Mutating a minibinder against an ECF sigma factor

A tyrosine flanked by aliphatic side chains stands out in a largely helical site otherwise crowded with charges. It belongs to the target, an ECF subfamily RNA polymerase sigma-70 factor from Paenimyroides.

Target sequence: MLFFLFLSDFFVTKYPFIRLTNKQHKFHLENFSTSHHKMLRLACRIIGNSTDAEDIVQDCYEKFILKKDHYNLQNSEAFLMTMVRNTSLDFLRKKHYVFQSDEVLNHHFSGESPDKILELKESENKLDQLLNLLNEKQRTVYHLREIEGYELEEIAEVLVISYDDVRTCLSRARKKIRELYNAYLNNERGSE

Starting minibinder, 64 residues: MSDADSPERLRPDPEQIARFTALYAEVRGETISVAEAEAGFAANPVAMNRFFSDLLLERLLREE

The predicted pose of the binder on its target:
């Protein structure tokens, strides 16, 4: 069964009251198939949990389909990615309130200082661990540029910030990852 | 294995394959075909995603 047919059946089953033209059906099949993996990777990057990331992506696409003029968007992928980021951040804010009542502070949303001696788990992806030490904006900009391949103008559209802000944020993210990775490499040589 | 490394999240799309092949050529100075890259990700998506990430880090260090 084609992935597109599966998504079409899911949508019809869950929202039987919505009637779609053939043009709208094709639009949704194409957008979901091309954007799904990017949305999931971004959500997982922000929240660090693939099960919750799947729920976020599903919720975002459901809201997108129910939007009256969604088929008229010039760049539906950028709109979906913006929605994924906002929904992911809202998800983290709800968890953050719970942790604050337990004295656990909000450094979970921010990167740690690069002067800390870095020890990476060999069983896990090094870049993922380094990205978790960045603040969310730097992490998201780096992810969209280096992992997803978005151009800076597209990243500016997704984050709703200026091109210059994206460029500065990316430069700082790259510098911080370079510093952290060099510290890791120096520590590893010292362990030999 | 962390929840973030689930096979669903690690599945490559054609754009990711193309980005991997371009990065491989840039960092290692050799070409790899799209078909070879696809086969690698299909055989072991966890290892190939780590390799992709390691290539990004290698490039970052060279850029100074």
């Amino acid at each position: 069964m084609l992935f597109f047919l599966f998504l079409s059946d899911f949508f019809v089953t869950k929202y039987p009251f919505i009637r779609l033209t053939n043009k709208q059906h094709k639009f949704h099949l194409e957008n979901f198939s091309t954007s799904h993996h990017k949305m999931l990777r971004l959500a997982c990057r922000i929240i660090g949990n693939s099960t919750d990331a799947e729920d976020i992506v599903q919720d975002c696409y459901e809201k997108f389909i129910l939007k009256k003029d969604h088929y008229n968007l010039q760049n539906s992928e950028a709109f979906l990615m913006t929605m994924v980021r906002n929904t992911s951040l809202d998800f983290l804010r709800k968890k953050h309130y719970v942790f604050q009542s337990d004295e656990v502070l909000n450094h979970h949303f921010s990167g740690e200082s690069p002067d800390k001696i870095l020890e990476l788990k060999e069983s896990e992806n090094k870049l993922d661990q380094l990205l978790n030490l960045l603040n969310e904006k730097q992490r998201t900009v780096y992810h969209l540029r280096e992992i997803e391949g978005y151009e800076l103008e597209e990243i500016a559209e997704v984050l709703v910030i200026s091109y210059d802000d994206v460029r500065t944020c990316l430069s700082r993210a790259r510098k911080k990852i370079r510093e952290l990775y060099n510290a890791y490499l120096n520590n590893e040589r010292g362990s030999e | 294995m962390s929840d973030a490394d689930s096979p669903e999240r690690l599945r490559p799309d054609p754009e990711q394959i193309a980005r991997f092949t371009a990065l491989y050529a840039e960092v290692r100075g050799e070409t790899i075909s799209v078909a070879e890259a696809e086969a690698g990700f299909a055989a072991n998506p966890v290892a190939m995603n780590r390799f992709f990430s390691d290539l990004l880090l290698e490039r970052l260090l060279r850029e100074e």

The binder's N-terminal loop runs past target H37, R41 and S50, its first helix meets target E146 to G149, and its third helix lies against target L127, L130 and that tyrosine, Y181. All structures and changes in binding here are predictions, not measurements. Mutations are always in the binder, and each variant is made from and compared with the current lead, initially the starting design.

The first variant combines E8→V, L57→E and E63→Y. L57 rests against target L127, L130 and Y181, while E8 and E63 only graze the target. Predicted affinity is much lower. The binder cannot be placed reliably, so there are no new contacts to read, but a carboxylate facing that hydrophobic patch is a likely cause.

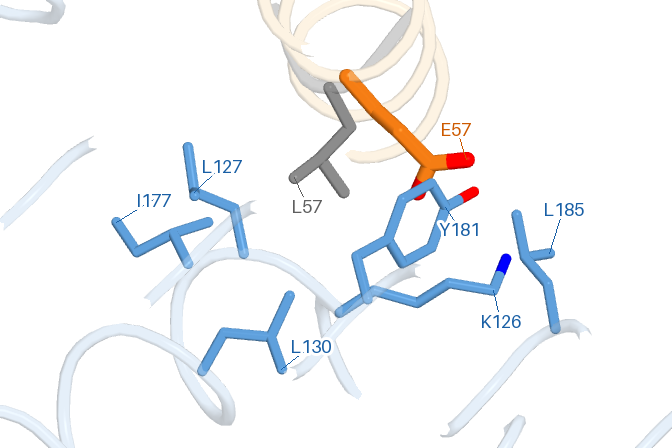
L57→E laid onto the earlier pose near target L127, L130 and Y181, with the old side chain gray, the new one orange and target residues blue. Throughout, dashed lines are the polar contacts of just the one model drawn; the text counts only contacts that most of the models share.

Next come D5→Q and R19→A. D5 sits near the like-charged target D128, and R19 hydrogen bonds to the backbone of target E146 and I147. The modelled interface deteriorates. Q5 finds no lasting partner and A19 hardly reaches the target, so losing the arginine's hydrogen bonds probably outweighs any relief of repulsion.

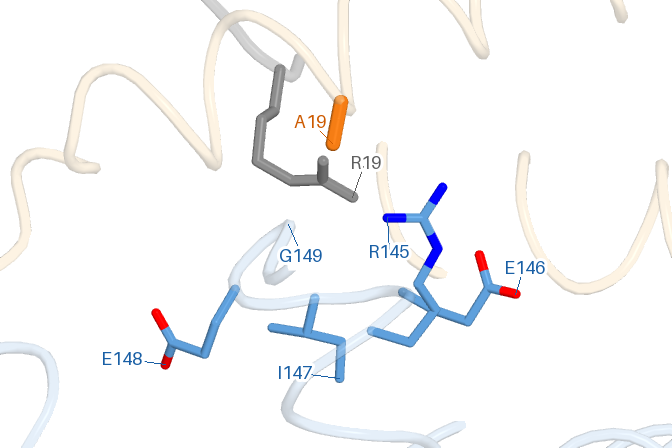
R19→A beside target R145 to G149.

S53→T, L61→I and E63→Q all fall in the third helix. S53 hydrogen bonds to target N125 and touches L127, L61 leans on target Y181, and E63 brushes target R174. The set is predicted to be neutral and is not kept. T53 and I61 retain the same partners and Q63 remains peripheral, which presumably explains why.

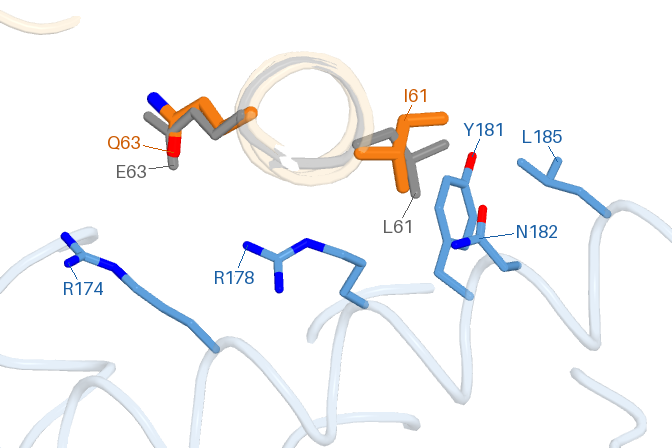
L61→I and E63→Q with target R174, R178 and Y181.

Another variant carries S6→T, E15→A and L57→I. S6 skims target S50, E15 forms a salt bridge with target K38, and L57 occupies the hydrophobic patch. Predicted affinity is about the same, and the current lead stands. The salt bridge disappears, I57 still touches target L127 and Y181, and binder E8 picks up target H37 and L40. The bridge seems dispensable, though those gains could mask a cost.

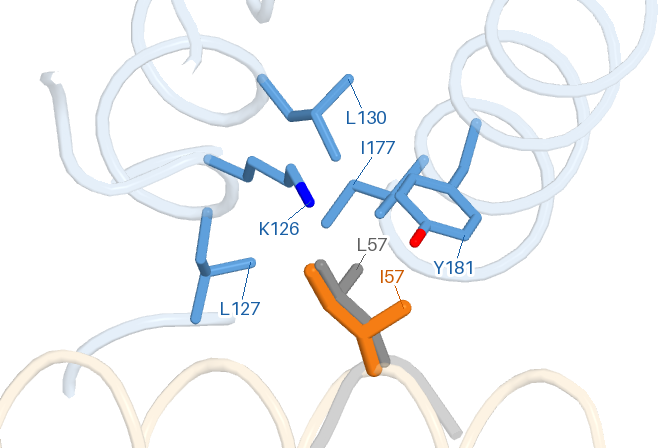
L57→I among target L127, L130 and Y181.

R11→S, Q16→M and S53→G are tried together. R11 lies against target H37, Q16 touches target R41 and bonds to the I147 backbone, and S53 bonds to target N125. Predicted affinity is higher, and this becomes the current lead. S11 and G53 make little contact, M16 stays against target R41 without the hydrogen bond, and binder R19 gains a salt bridge to target E148. Methionine may suit the aliphatic stem of the target arginine, but no single mutation can be credited.

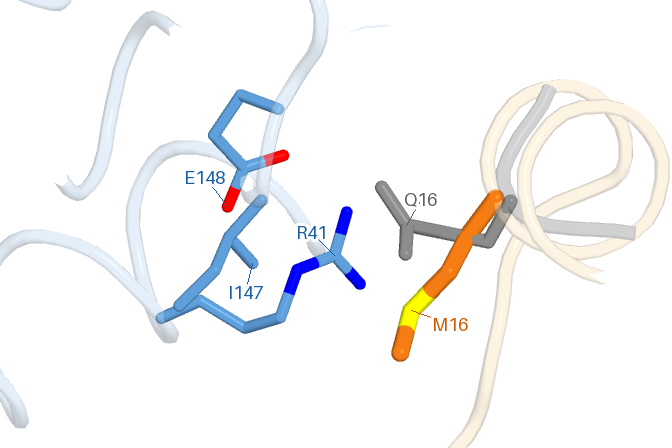
Q16→M next to target R41, I147 and E148.

On that background come D54→Y, L56→Y and L57→I. D54 pairs with target K126, L56 touches target L127 and E146, and L57 covers the hydrophobic patch. The combination is predicted to be strongly deleterious. The binder shifts, Y54 loses the salt bridge, Y56 meets target L127 and I147, and binder R19 loses its bridge to target E148. Since I57 keeps its partners, the bulky tyrosines may be displacing the helix.

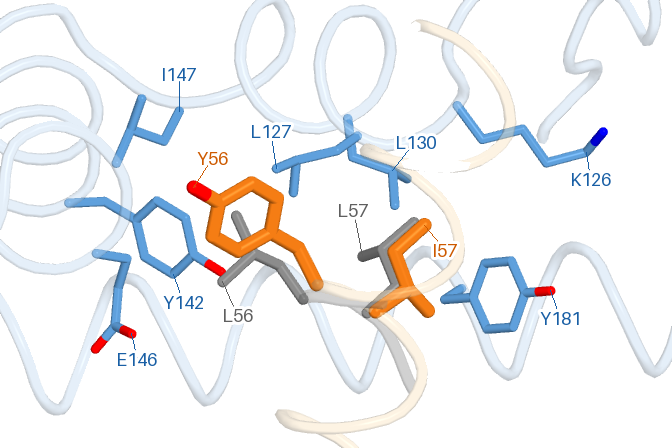
L56→Y and L57→I with target L127, E146, I147 and Y181.

S11→P and D13→S alter the N-terminal loop, where S11 makes only glancing contact and D13 touches target H37 and forms a salt bridge with R41. The modelled interface improves, and both mutations join the current lead. In an adjusted pose, P11 sits against target H37 and its backbone hydrogen bonds to target R41, while S13 scarcely engages. Binder P7 also reaches target C44, and binder E8 bonds to target N125. Proline may stiffen the loop in a useful shape, although its effect cannot be separated from the serine's.

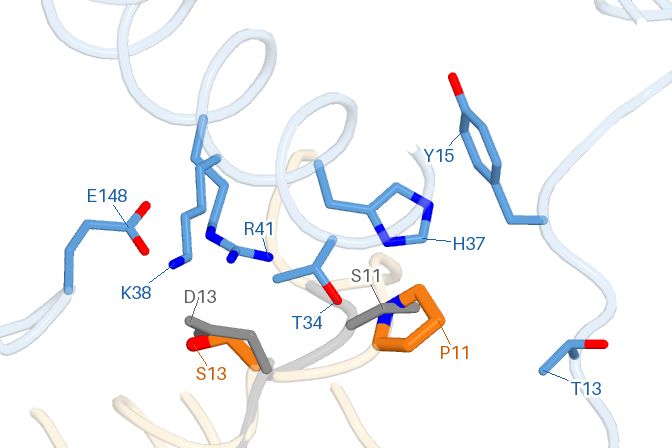
S11→P and D13→S near target H37, K38 and R41, with the old binder laid onto the new pose.

I32→L changes a residue with no stable target contact, and the accompanying D54→K reverses the charge that pairs with target K126. Predicted affinity hardly moves, and neither is retained. Neither new side chain holds on to the target, suggesting that this salt bridge contributes little.

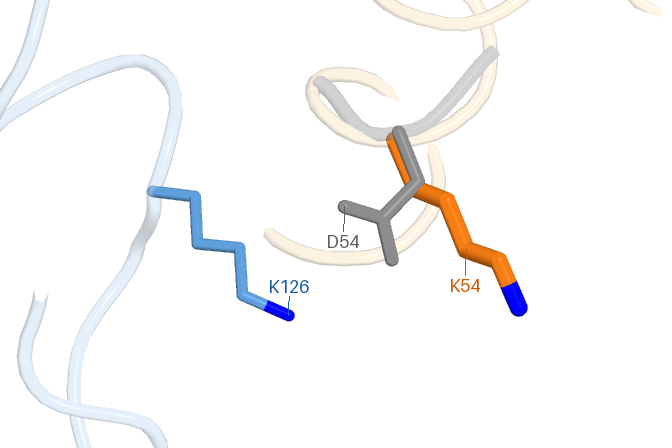
D54→K and target K126.

The next variant has L10→F, L57→Q and E64→D. L10 rests on target H37 and L40, L57 on target K126, L127, L130 and Y181, and E64 pairs with target R178. Predicted affinity is lower. F10 spreads over target L40, R41, C44 and S50, but Q57 keeps only target L130 and Y181, and the shorter D64 loses the salt bridge. A polar amide on the hydrophobic patch is plausibly part of the cost.

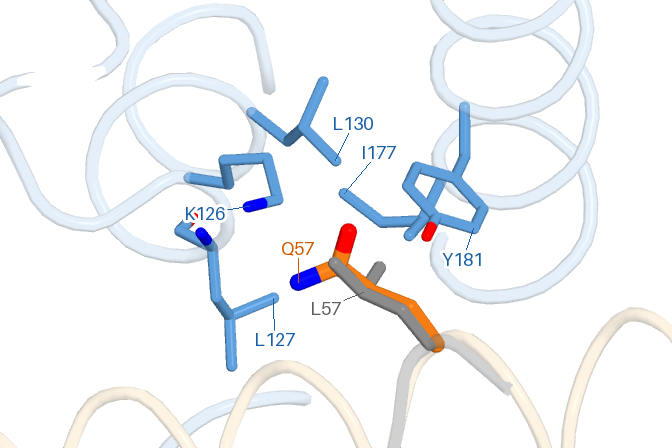
L57→Q with target K126, L127, L130 and Y181.

D54→E and L61→M change the partners of target K126 and Y181, respectively. The pair is predicted to be neutral, and the current lead stays. E54 no longer forms the salt bridge, while M61 keeps target Y181 and adds target N182. Again the bridge looks expendable, and position 61 appears to accept several nonpolar shapes.

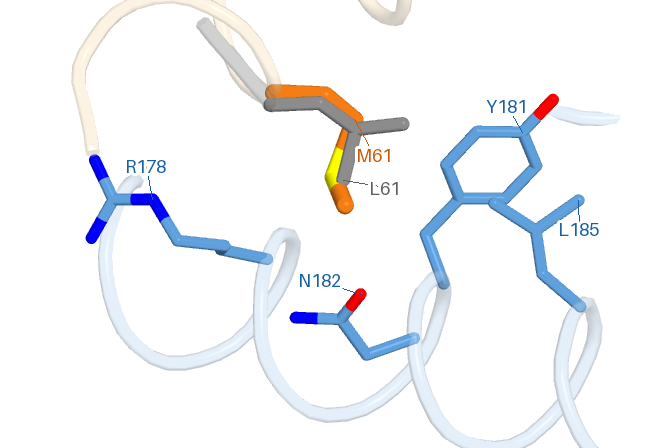
L61→M beside target R178, Y181, N182 and L185.

N44→L is paired with L60→E. N44 has no regular partner on the target, whereas L60 nestles against target R174 and I177. The modelled interface deteriorates sharply. The binder moves, leaving L44 on target F3 and F4, and E60 loosely near target I18 to T21. Despite the nearby arginines, the original site of L60 probably favors a nonpolar group, though the new leucine may also draw the binder away.

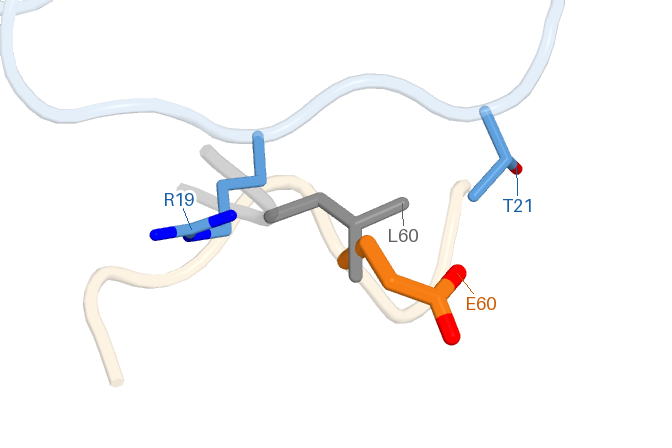
L60→E near target R19 and T21, with the old binder laid onto the new pose.

Then come I32→W, L57→R and R59→Y. I32 makes no lasting contact with the target, L57 sits on the hydrophobic patch, and R59 forms a salt bridge with target E146 while lying close to target R174. Predicted affinity is far lower. W32 and Y59 find no stable partner, and R57 hydrogen bonds to target Y181 but gives up target L127 and brings its charge near target K126. A charge on the patch and the missing salt bridge could both contribute.

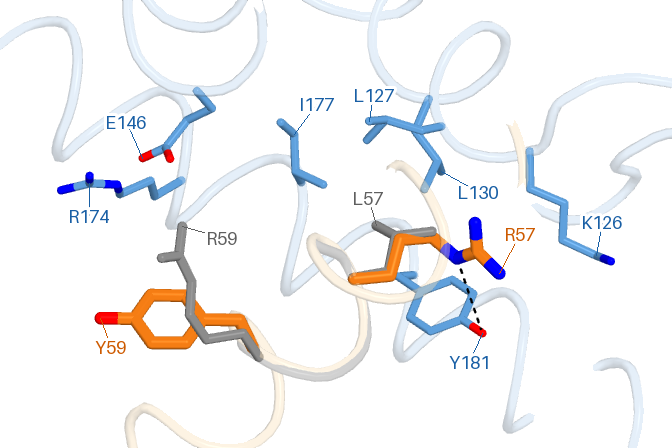
L57→R and R59→Y with target K126, L127, E146, R174 and Y181.

L10→V, P11→Y and A37→E make up another variant. L10 and P11 both lean on target H37, L10 also touches target L40, and A37, in the second helix, has no consistent partner. The combination is predicted to be deleterious. The pose changes, and Y11 covers target H37, L40 and R41 and hydrogen bonds to target E54, but V10 is left almost out of reach and binder P7 leaves target C44. The tyrosine's added contacts apparently do not make up for the rearranged loop.

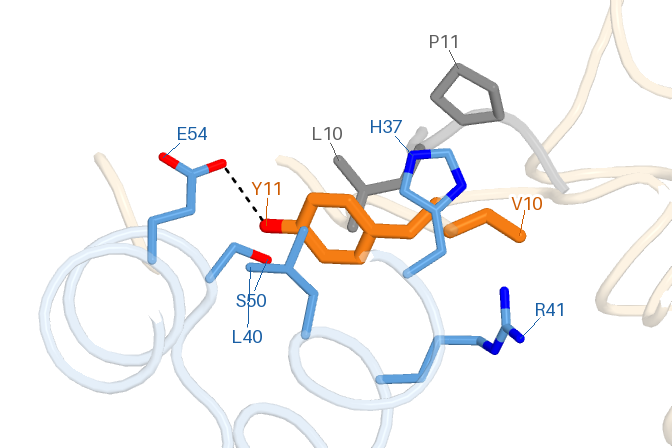
P11→Y and L10→V near target H37, L40, R41 and E54, with the old binder laid onto the new pose.

M1→W is combined with R50→H. M1 has no firm contact, while R50 lies along target E124 and N125 and hydrogen bonds to the backbone of target S123. Predicted affinity is essentially unchanged, and neither mutation is kept. W1 settles on target C44 and G48 to S50, and H50 keeps the packing without the hydrogen bond. Either both changes matter little or they offset each other.

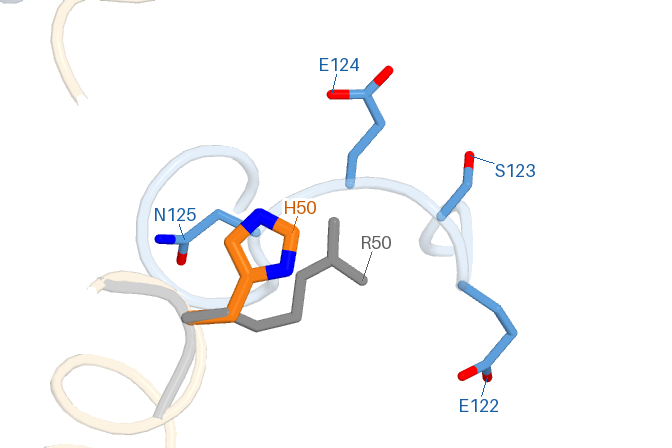
R50→H alongside target E122 to N125.

In the variant with L10→M, F20→I and L57→I, all three positions stay nonpolar. L10 touches target H37 and L40, F20 does not regularly meet the target, and L57 covers its patch. The modelled interface deteriorates. M10 and I57 keep the same partners and I20 stays out of contact, while elsewhere binder N49 replaces binder E8 in bonding to target N125. These contacts do not explain the result, though altered packing within the binder is a possibility.

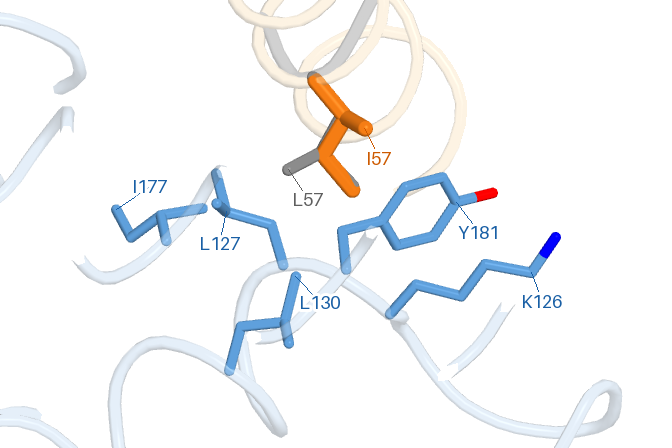
L57→I with target K126, L127, L130 and Y181.

D5→S, G53→I and R59→Y come next. D5 bonds through its backbone to target S50 and sits near the like-charged target E54, G53 only brushes target L127, and R59 pairs with target E146. Predicted affinity is lower. S5 hydrogen bonds to target E54 and I53 presses against target N125 and L127, but Y59 disengages, and binder E8 and R50 lose their hydrogen bonds to target N125 and S123. Both variants with R59→Y fare badly, which points to the lost salt bridge, although isoleucine may also crowd the target loop.

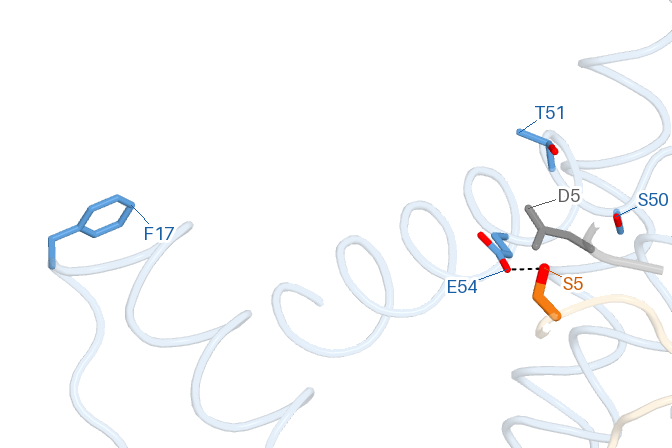
D5→S near target S50, T51 and E54.

The best design overall is therefore the current lead reached with S11→P and D13→S. Relative to the start it carries R11→P, D13→S, Q16→M and S53→G. Its predicted affinity is much higher than the starting design's, and its interface is modelled with confidence.

Final sequence: MSDADSPERLPPSPEMIARFTALYAEVRGETISVAEAEAGFAANPVAMNRFFGDLLLERLLREE

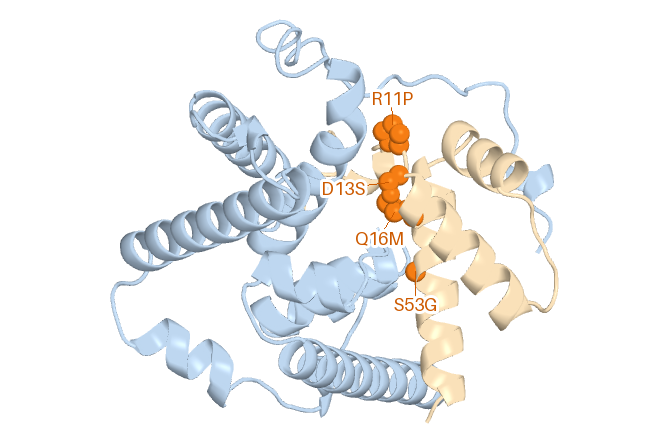
The whole final complex, with the target pale blue, the binder pale orange and the side chains that differ from the start as orange spheres.

The predictions favor a binder whose third helix presents an aliphatic face: L56 on target L127, L57 on target L127, L130 and Y181, L60 on target R174 and I177, and L61 on target Y181. Leucine is the safest choice at 57, where isoleucine appears in one neutral and two deleterious variants, while position 61 also accepts isoleucine or methionine. Beside this face, they favor keeping binder R19 and R59, whose long basic side chains reach target E146 and, for R19, the neighboring backbone. Around target H37, L40 and R41, the preferred arrangement has binder L10, P11 and M16, accompanied by small residues at 13 and 53, although none of these is tested alone.

The salt bridges from binder E15 and D54 seem optional, and extra contacts from large aromatics bring no predicted gain in the combinations tried. What the predictions argue against is a charged or polar side chain at 57, an acid at 60, tyrosines together at 54 and 56, and giving up either arginine that faces target E146.